Client: My target is an uncharacterized exonuclease domain-containing protein from Arabidopsis thaliana, At3g15140. The site spans helices and loops, mixing charged side chains with hydrophobic patches.

The target sequence is: MASAFSAFRVSLSRISPFRDTRFSYPATLALAHTKRIMCNSSHSVSPSPSPSDFSSSSSSSSSSPSTFSLMETSENARWRPMCLYYTHGKCTKMDDPAHLEIFNHDCSKELRVAAADLERKKSQEFNFFLVIDLEGKVEILEFPILIVDAKTMEVVDLFHRFVRPTKMSEQAINKYIEGKYGELGVDRVWHDTAIPFKQVVEEFEVWLAEHDLWDKDTDWGLNDAAFVTCGNWDIKTKIPEQCVVSNINLPPYFMEWINLKDVYLNFYGREARGMVSMMRQCGIKLMGSHHLGIDDTKNITRVVQRMLSEGAVLKLTARRSKSNMRNVEFLFKNRIK

My starting nanobody is: QVQLVESGGGLVQAGGSLRLSCAASGFTFSVYTMAWFRRAPGKEREFVAAISRSGGETFYTDSVKGRFTISRDHAKNTVSLQMNSLRPEDTAVYYCAAEWADRFAGESSELEYWGQGTRVTVSA

Backbone model:
């Protein structure tokens, strides 16, 4: 642990002056592999003629409190897992009715915002929130991000990649992936799509630039946006550890973040120590597969949307020191310990 | 309602052994990483050991490696800590804790559920 952070710190101090030369644009073919997925079917790259026939038709008319339970209680009857090839921009079955019956191709499903939800909302210091929930214990296995528009609370887009470890044997990888992702064919999608973390970072930086959220001239943090995590570990600890393993410098956009648990504590005056606790206290039904990062990220986003709709203001809770990236300053006095 | 209930604490001589147990209820045990933390008198709570949701991976703080063994039993919804070659510096209140993520966090702020603790006293 300590040696990884020491090497990381030295790398960061040497990289800062050279990032401008590293942002020469990737080849056009590399960009074609990082398709952006808009969170509406009309923005999908697929020309499929009939995906709307299998839509659950989650209209804005369901914004009434008296009707929410009917839509939410149909989760087991009508809930479909997201197509994970679709979330990677690689689904080739967008016009196959059998496939659409099984898999959801609408990343904003369960995340739609009604006009009434905006009545108590307050101005935010950021234009966008990037909700992230990493998966993987030894090395990162899944890198999911949802962009939430801070004014409308709507999901704008997602970035979703499976990540292939480089320091584990093939036998260890196969056993771990089978144990973690064996249900619903997720392990097959993982094997078909997973790429090394270094490549994920390269594709992520292209995606950030496409949204004007960060570019090579941005030295610190995101442009008018902030990462939102459930806890500190993902950005505080896991990202730097993975950067050492992958032999890359800590990206400057990971130098500050919002720990939703600390904002939650200060906004509601009560402690919730994890995603499940926050959701239970807010009366939000947990949806999707346990430990599938995109599903956890969607559930965390539902907490963000509820908090914003009730008047919460999401502020940075932590940042790293420029002089020593291992040092993290916690900005809230009242925080989860 | 979630409950983690520790048992097995007590007074033991240096060099002795003790087995702690934690009974879990009110949540889906099999999808949580389980951990033991301890708090010595006048000190902050510190990580001791953790075990992945499958039981296939275990982690230990350096001072207990080779002496302590964590295990879990999915049929009984229990996690155990076998403590051998106990030393006076192992004297603490031992807490069982649960973490949603399939990861080893090692920080108390990342653990979602906590037990009330069981006292272990190791006499010289």
């Amino acid at each position: 642990m300590a040696s990884a952070f020491s090497a990381f710190r030295v790398s960061l101090s040497r990289i800062s002056p050279f990032r401008d030369t590293r942002f020469s644009y990737p080849a056009t073919l590399a960009l074609a592999h990082t398709k952006r997925i808009m969170c509406n079917s009309s923005h999908s790259v697929s020309p499929s003629p009939s995906p709307s026939d299998f839509s659950s038709s989650s209209s804005s008319s369901s914004s009434s409190p008296s009707t929410f339970s009917l839509m939410e209680t149909s989760e087991n009857a009508r809930w479909r897992p997201m197509c994970l090839y679709y979330t990677h921009g690689k689904c080739t079955k967008m016009d196959d009715p059998a496939h659409l019956e099984i898999f959801n191709h609408d990343c904003s499903k369960e995340l739609r915002v009604a006009a009434a939800d905006l009545e108590r909302k307050k101005s935010q210091e950021f234009n966008f929130f990037l909700v992230i929930d990493l998966e993987g214990k030894v090395e990162i296995l899944e890198f999911p991000i949802l962009i939430v528009d801070a004014k409308t609370m709507e999901v704008v887009d997602l970035f979703h990649r499976f990540v292939r470890p480089t320091k584990m044997s093939e036998q260890a990888i196969n056993k771990y992936i089978e144990g973690k992702y064996g249900e619903l064919g997720v392990d097959r999608v993982w094997h078909d799509t997973a790429i090394p973390f270094k490549q994920v970072v390269e594709e992520f930086e292209v995606w950030l630039a496409e949204h004007d959220l960060w570019d090579k001239d941005t030295d610190w943090g995101l442009n008018d946006a902030a990462f939102v995590t459930c806890g500190n570990w993902d950005i505080k600890t896991k990202i730097p550890e993975q950067c050492v393993v992958s032999n890359i410098n800590l990206p400057p956009y990971f130098m500050e973040w919002i720990n939703l648990k600390d904002v939650y504590l200060n906004f509601y005056g009560r402690e919730a120590r994890g995603m499940v606790s926050m959701m239970r206290q807010c009366g939000i039904k947990l949806m999707g597969s346990h430990h599938l990062g995109i599903d956890d990220t969607k559930n965390i986003t539902r907490v963000v949307q509820r908090m914003l709709s009730e008047g919460a203001v999401l502020k940075l809770t932590a940042r790293r020191s420029k002089s020593n990236m291992r040092n993290v300053e916690f900005l809230f006095k009242n925080r989860i310990k | 309602q979630v409950q983690l209930v520790e048992s097995g604490g007590g007074l033991v001589q240096a060099g002795g052994s003790l087995r702690l147990s934690c009974a879990a209820s009110g949540f889906t045990f099999s999808v949580y990483t389980m951990a033991w933390f301890r708090r010595a008198p006048g000190k902050e709570r510190e990580f001791v050991a953790a075990i992945s949701r499958s039981g296939g991976e275990t982690f230990y703080t350096d001072s207990v490696k080779g002496r302590f063994t964590i295990s879990r039993d999915h049929a009984k919804n229990t996690v155990s800590l076998q403590m051998n070659s106990l030393r006076p510096e192992d004297t603490a209140v031992y807490y069982c804790a649960a973490e949603w993520a399939d990861r080893f966090a090692g920080e108390s702020s990342e653990l979602e559920y906590w037990g009330q603790g069981t006292r272990v006293t190791v006499s010289a």

How do they meet?

Consultant: Mostly through the nanobody's CDR3 loop, which lies against target residues including W233 and R273 to S277. CDR1 and CDR2 add contacts around target H291 and K137. Numbering runs sequentially along each chain, without an antibody scheme. All structures and binding changes here are computed, reflecting a model's assessment of each predicted interface rather than a measurement.

Client: With the start as the working design, what does E112Q in CDR3 do?

Consultant: Predicted affinity is far lower. Binder E112 rests against target R273, G274, V276 and S277, hydrogen-bonding to the side chain and backbone of S277. The mutant has no reliable placement. Glutamine keeps the length but loses the charge, suggesting that these bonds need a carboxylate.

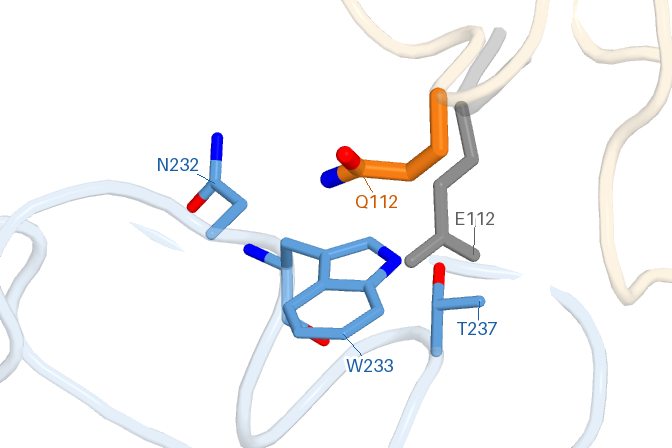
E112Q with the old binder overlaid on the new pose, showing the old side chain in gray, the new in orange and target N232, W233 and T237 in blue. These views use one predicted model apiece and draw its polar contacts as dashes; only those that persist from model to model count as bonds in the text.

Client: What about S108W, in the same loop?

Consultant: It is predicted to weaken binding sharply. Binder S108 hydrogen-bonds through its backbone to target R273 and through its hydroxyl to the backbone of target K337. With tryptophan, the model cannot settle on a complex, perhaps because the large ring does not fit.

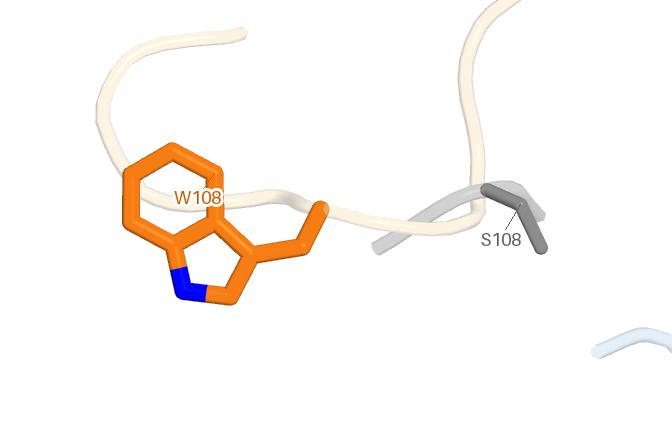
S108W, with the old binder overlaid on the new pose.

Client: And S108P?

Consultant: This mutant is a better predicted binder and becomes the working design. It keeps the backbone bond to target R273 and gives up the bond to K337. The contacts alone don't explain the gain, but proline restricts the backbone and may hold the loop in a suitable shape.

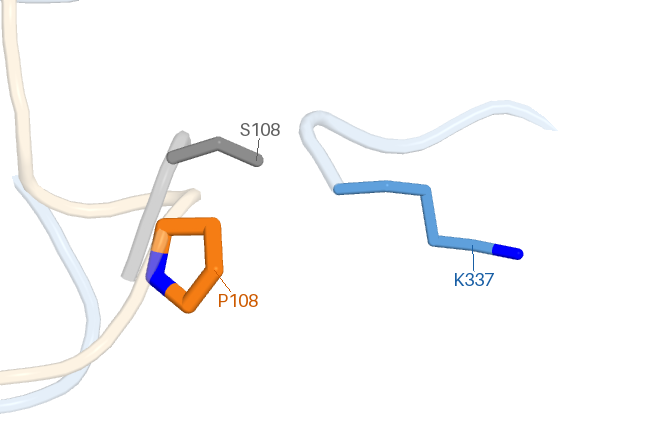
S108P beside target K337.

Client: Suppose R53H in CDR2 comes with S109N and E112S in CDR3.

Consultant: Computed binding goes down steeply. In the working design, R53 lies against target H291 and hydrogen-bonds to it, while S109 touches target I336 and K337 and makes a backbone bond to K261. The mutant's placement is uncertain. Serine probably cannot replace binder E112's bonds, which now include the target V276 backbone, but no single substitution can be blamed.

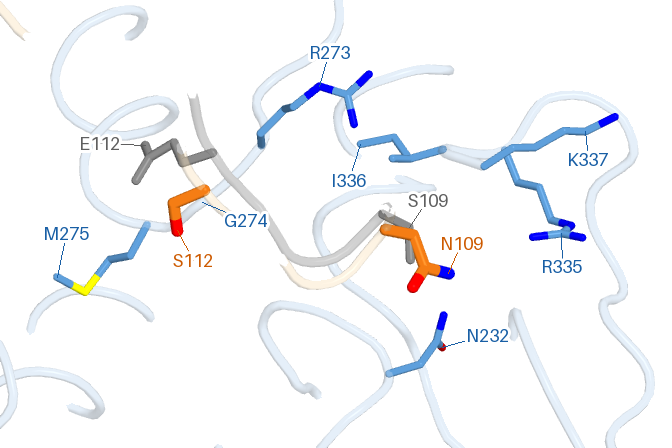
S109N and E112S near target residues including R273, G274, I336 and K337.

Client: How do R53D, S109Y and L111Y fare together?

Consultant: The mutant is predicted to bind far worse, with no dependable pose. Aspartate reverses the charge beside target H291, and tyrosine could crowd the spot where binder S109 meets target I336 and K337. Binder L111 contacts target R273 only through its backbone, so its share is unclear.

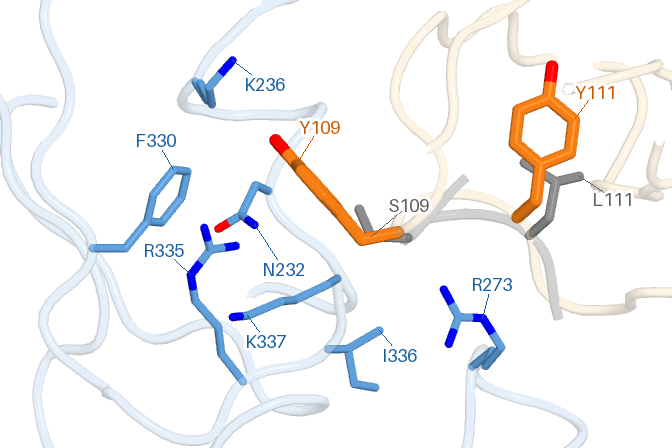
S109Y and L111Y near target residues including R273, I336 and K337.

Client: What happens with E107A in CDR3?

Consultant: Predicted affinity is much lower, and the contacts don't explain why. Binder E107 forms a salt bridge with target K236 in the starting design, but has no consistent partner in the working design. Even so, alanine leaves the complex unresolved. An effect on loop shape or overall charge is possible.

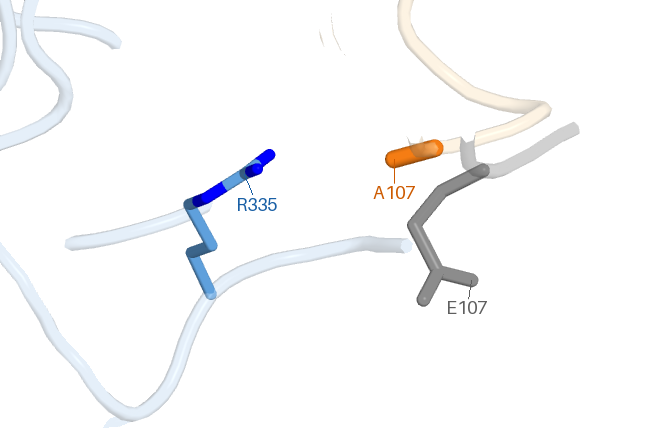
E107A near target R335, with the old binder overlaid on the new pose.

Client: And E112M?

Consultant: It makes a far poorer predicted binder, with no convincing docking. Methionine is long enough to pack where glutamate does, but is a poor substitute in hydrogen bonds to target V276 and S277. Packing alone seems insufficient here.

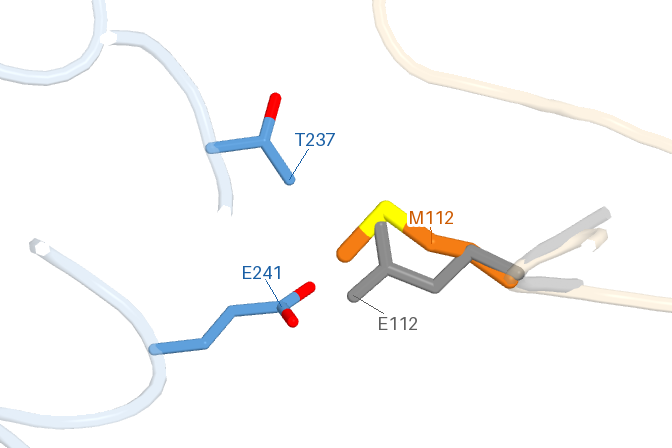
E112M near target T237 and E241, with the old binder overlaid on the new pose.

Client: What does E112D do?

Consultant: It too is predicted to weaken binding greatly, leaving no trustworthy pose. Aspartate keeps the charge but is one carbon shorter, and may fall short of target V276 and S277. Taken with glutamine and methionine, it suggests that this position needs both charge and reach. The working design still carries only S108P.

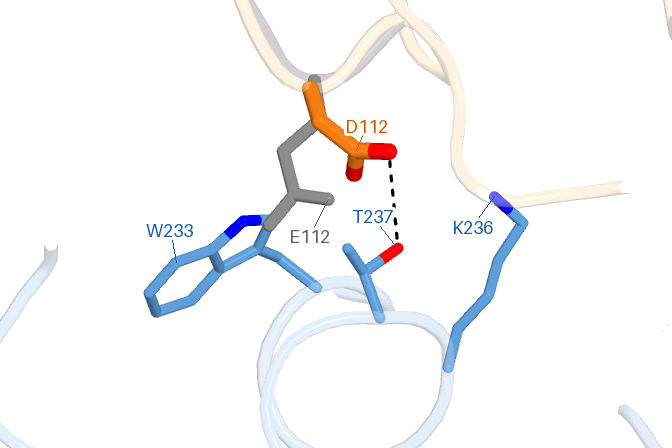
E112D near target W233, K236 and T237, with the old binder overlaid on the new pose.

Client: How about R103K, A105T and L111F, all in CDR3?

Consultant: Computed binding goes up, and all three join the working design. Like arginine, binder K103 forms salt bridges with target D133 and D234 and leans on W233, but it adds a hydrogen bond to the target L134 backbone. Binder T105 still touches target W233, and F111 retains the backbone bond to target R273. Nearby, binder D102 gains contact with target K137. Lysine's compact charged tip may suit this acidic spot, though its contribution isn't isolated.

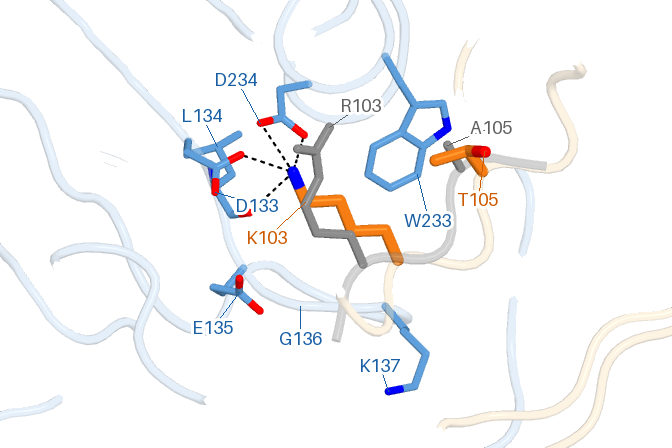
R103K and A105T with target residues including D133, L134, W233 and D234.

Client: What about V31D in CDR1 with A101Q in CDR3?

Consultant: The pair is predicted to strengthen binding and is carried forward. Binder V31 rests on target H290, whereas D31 sits against H291, hydrogen-bonding through both side chain and backbone. Binder A101 only grazes target E135, while the longer Q101 hydrogen-bonds to D133, E135 and D296, its amide offering donors to this acidic cluster. The pose also shifts: binder E107 now meets target W233, and binder D102 leaves target K137. Either substitution, or both, could account for the gain.

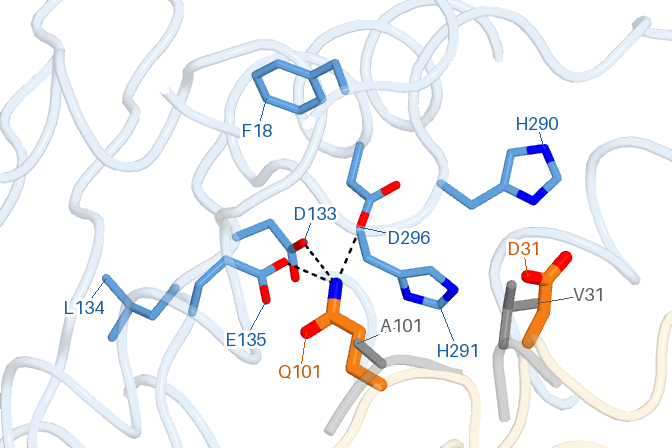
A101Q and V31D with target residues including D133, E135, H291 and D296.

Client: And D31Q with P108Q?

Consultant: Predicted affinity is lower, so the working design keeps D31 and P108. Binder Q31 moves its side-chain contacts from target H291 to H290. Binder Q108 keeps the backbone bond to target R273 and adds packing and a hydrogen bond at K337. Other contacts appear too, but binder Q101 loses its bond to target D296, and binder K103 its salt bridge to target D133. Those losses, or a looser loop, may outweigh the additions.

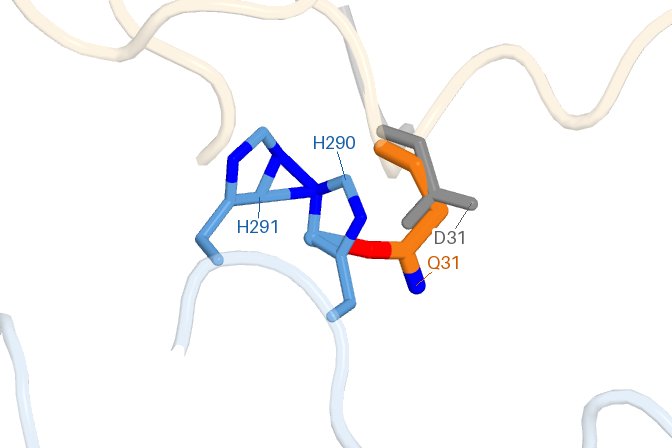
D31Q beside target H290 and H291.

Client: What comes of W100K and P108Y in CDR3?

Consultant: This mutant is a much poorer predicted binder and cannot be placed reliably. Binder W100 nestles among target M275, V276, L286, H291 and D296, hydrogen-bonding to D296. Lysine lacks that broad ring surface, while tyrosine at 108 may pose the same problem of bulk as tryptophan. Either could be responsible.

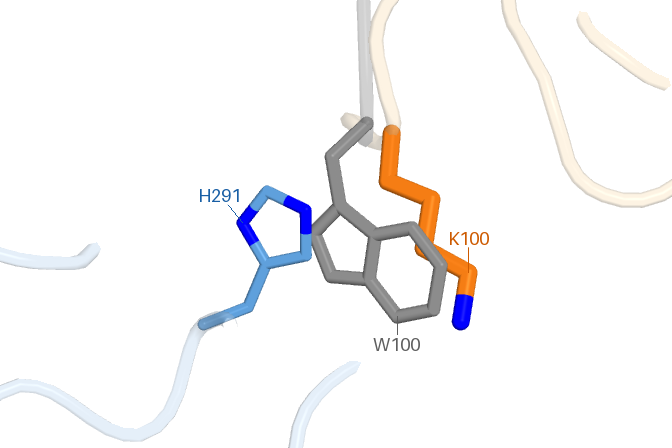
W100K near target H291, with the old binder overlaid on the new pose.

Client: And W100L alone?

Consultant: Computed binding goes down a long way. Leucine touches only target H290, losing tryptophan's packing and hydrogen bond, and binder K103 loses its bonds to target D133 and L134. New contacts with the target's N-terminal region don't compensate. Hydrophobicity alone appears inadequate without the ring's size or its NH donor.

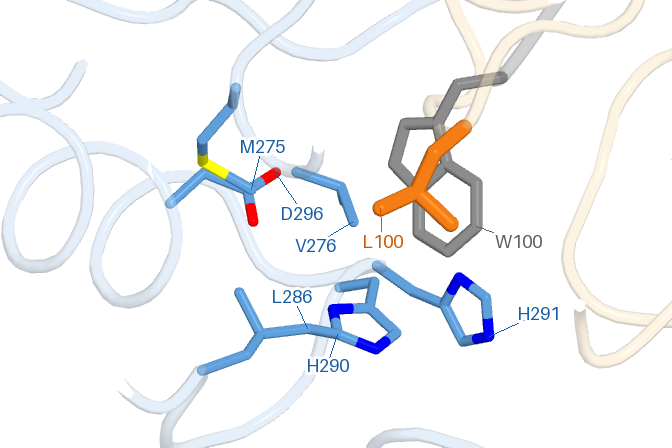
W100L among target M275, V276, L286, H290, H291 and D296.

Client: What does R53Q do?

Consultant: The mutant is predicted to bind much worse. Binder R53 packs and hydrogen-bonds with target H291, despite sitting near the positive K180. Glutamine removes that repulsion but merely brushes target K137 and H291. Binder D31 also loses a bond to H291, and binder W100 comes away from target M275 and V276. Although binder Q101 gains contacts with target H290, arginine seems to help seat this whole region.

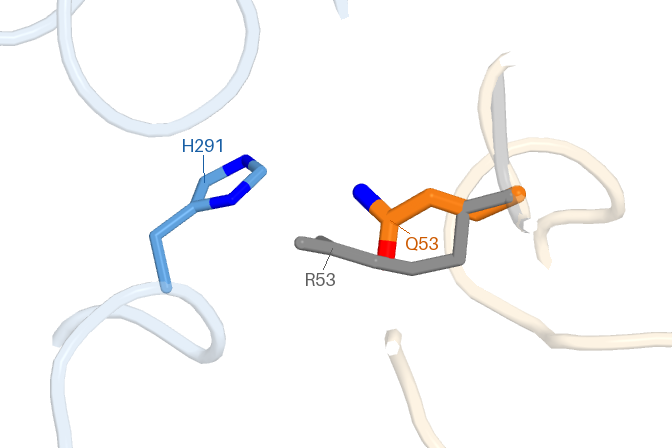
R53Q near target H291, with the old binder overlaid on the new pose.

Client: Which design ranks highest overall?

Consultant: The one carrying V31D, A101Q, R103K, A105T, S108P and L111F. Its predicted affinity is far higher than the start's, and its interface is modelled with confidence.

Its sequence is: QVQLVESGGGLVQAGGSLRLSCAASGFTFSDYTMAWFRRAPGKEREFVAAISRSGGETFYTDSVKGRFTISRDHAKNTVSLQMNSLRPEDTAVYYCAAEWQDKFTGEPSEFEYWGQGTRVTVSA

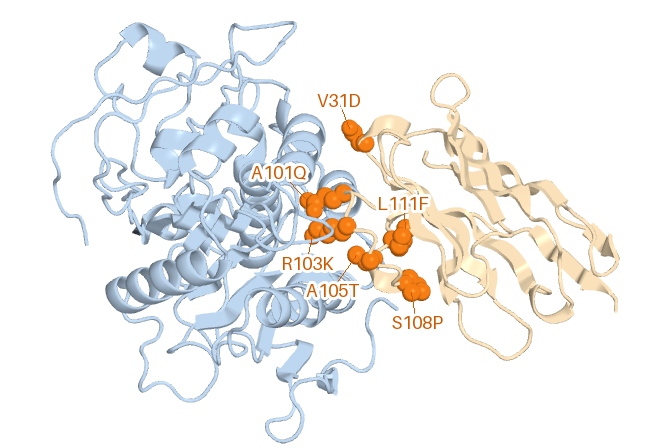
The whole final complex, with the target pale blue, the binder pale orange and side chains that differ from the start as orange spheres.

Client: So what does this target want from a binder?

Consultant: The predictions favor tryptophan at 100 against target M275, V276 and L286, glutamate at 112 reaching target V276 and S277, and arginine at 53 on target H291. They also favor proline at 108 and glutamate at 107, for less evident reasons. With support only from combined substitutions, they prefer Q101 and K103 facing the target's acidic cluster, D31 beside target H291, and T105 and F111 along CDR3.

They argue against shortening or neutralizing binder E112, swapping W100 for leucine or R53 for glutamine, trimming E107 to alanine, and placing a bulky aromatic at 108.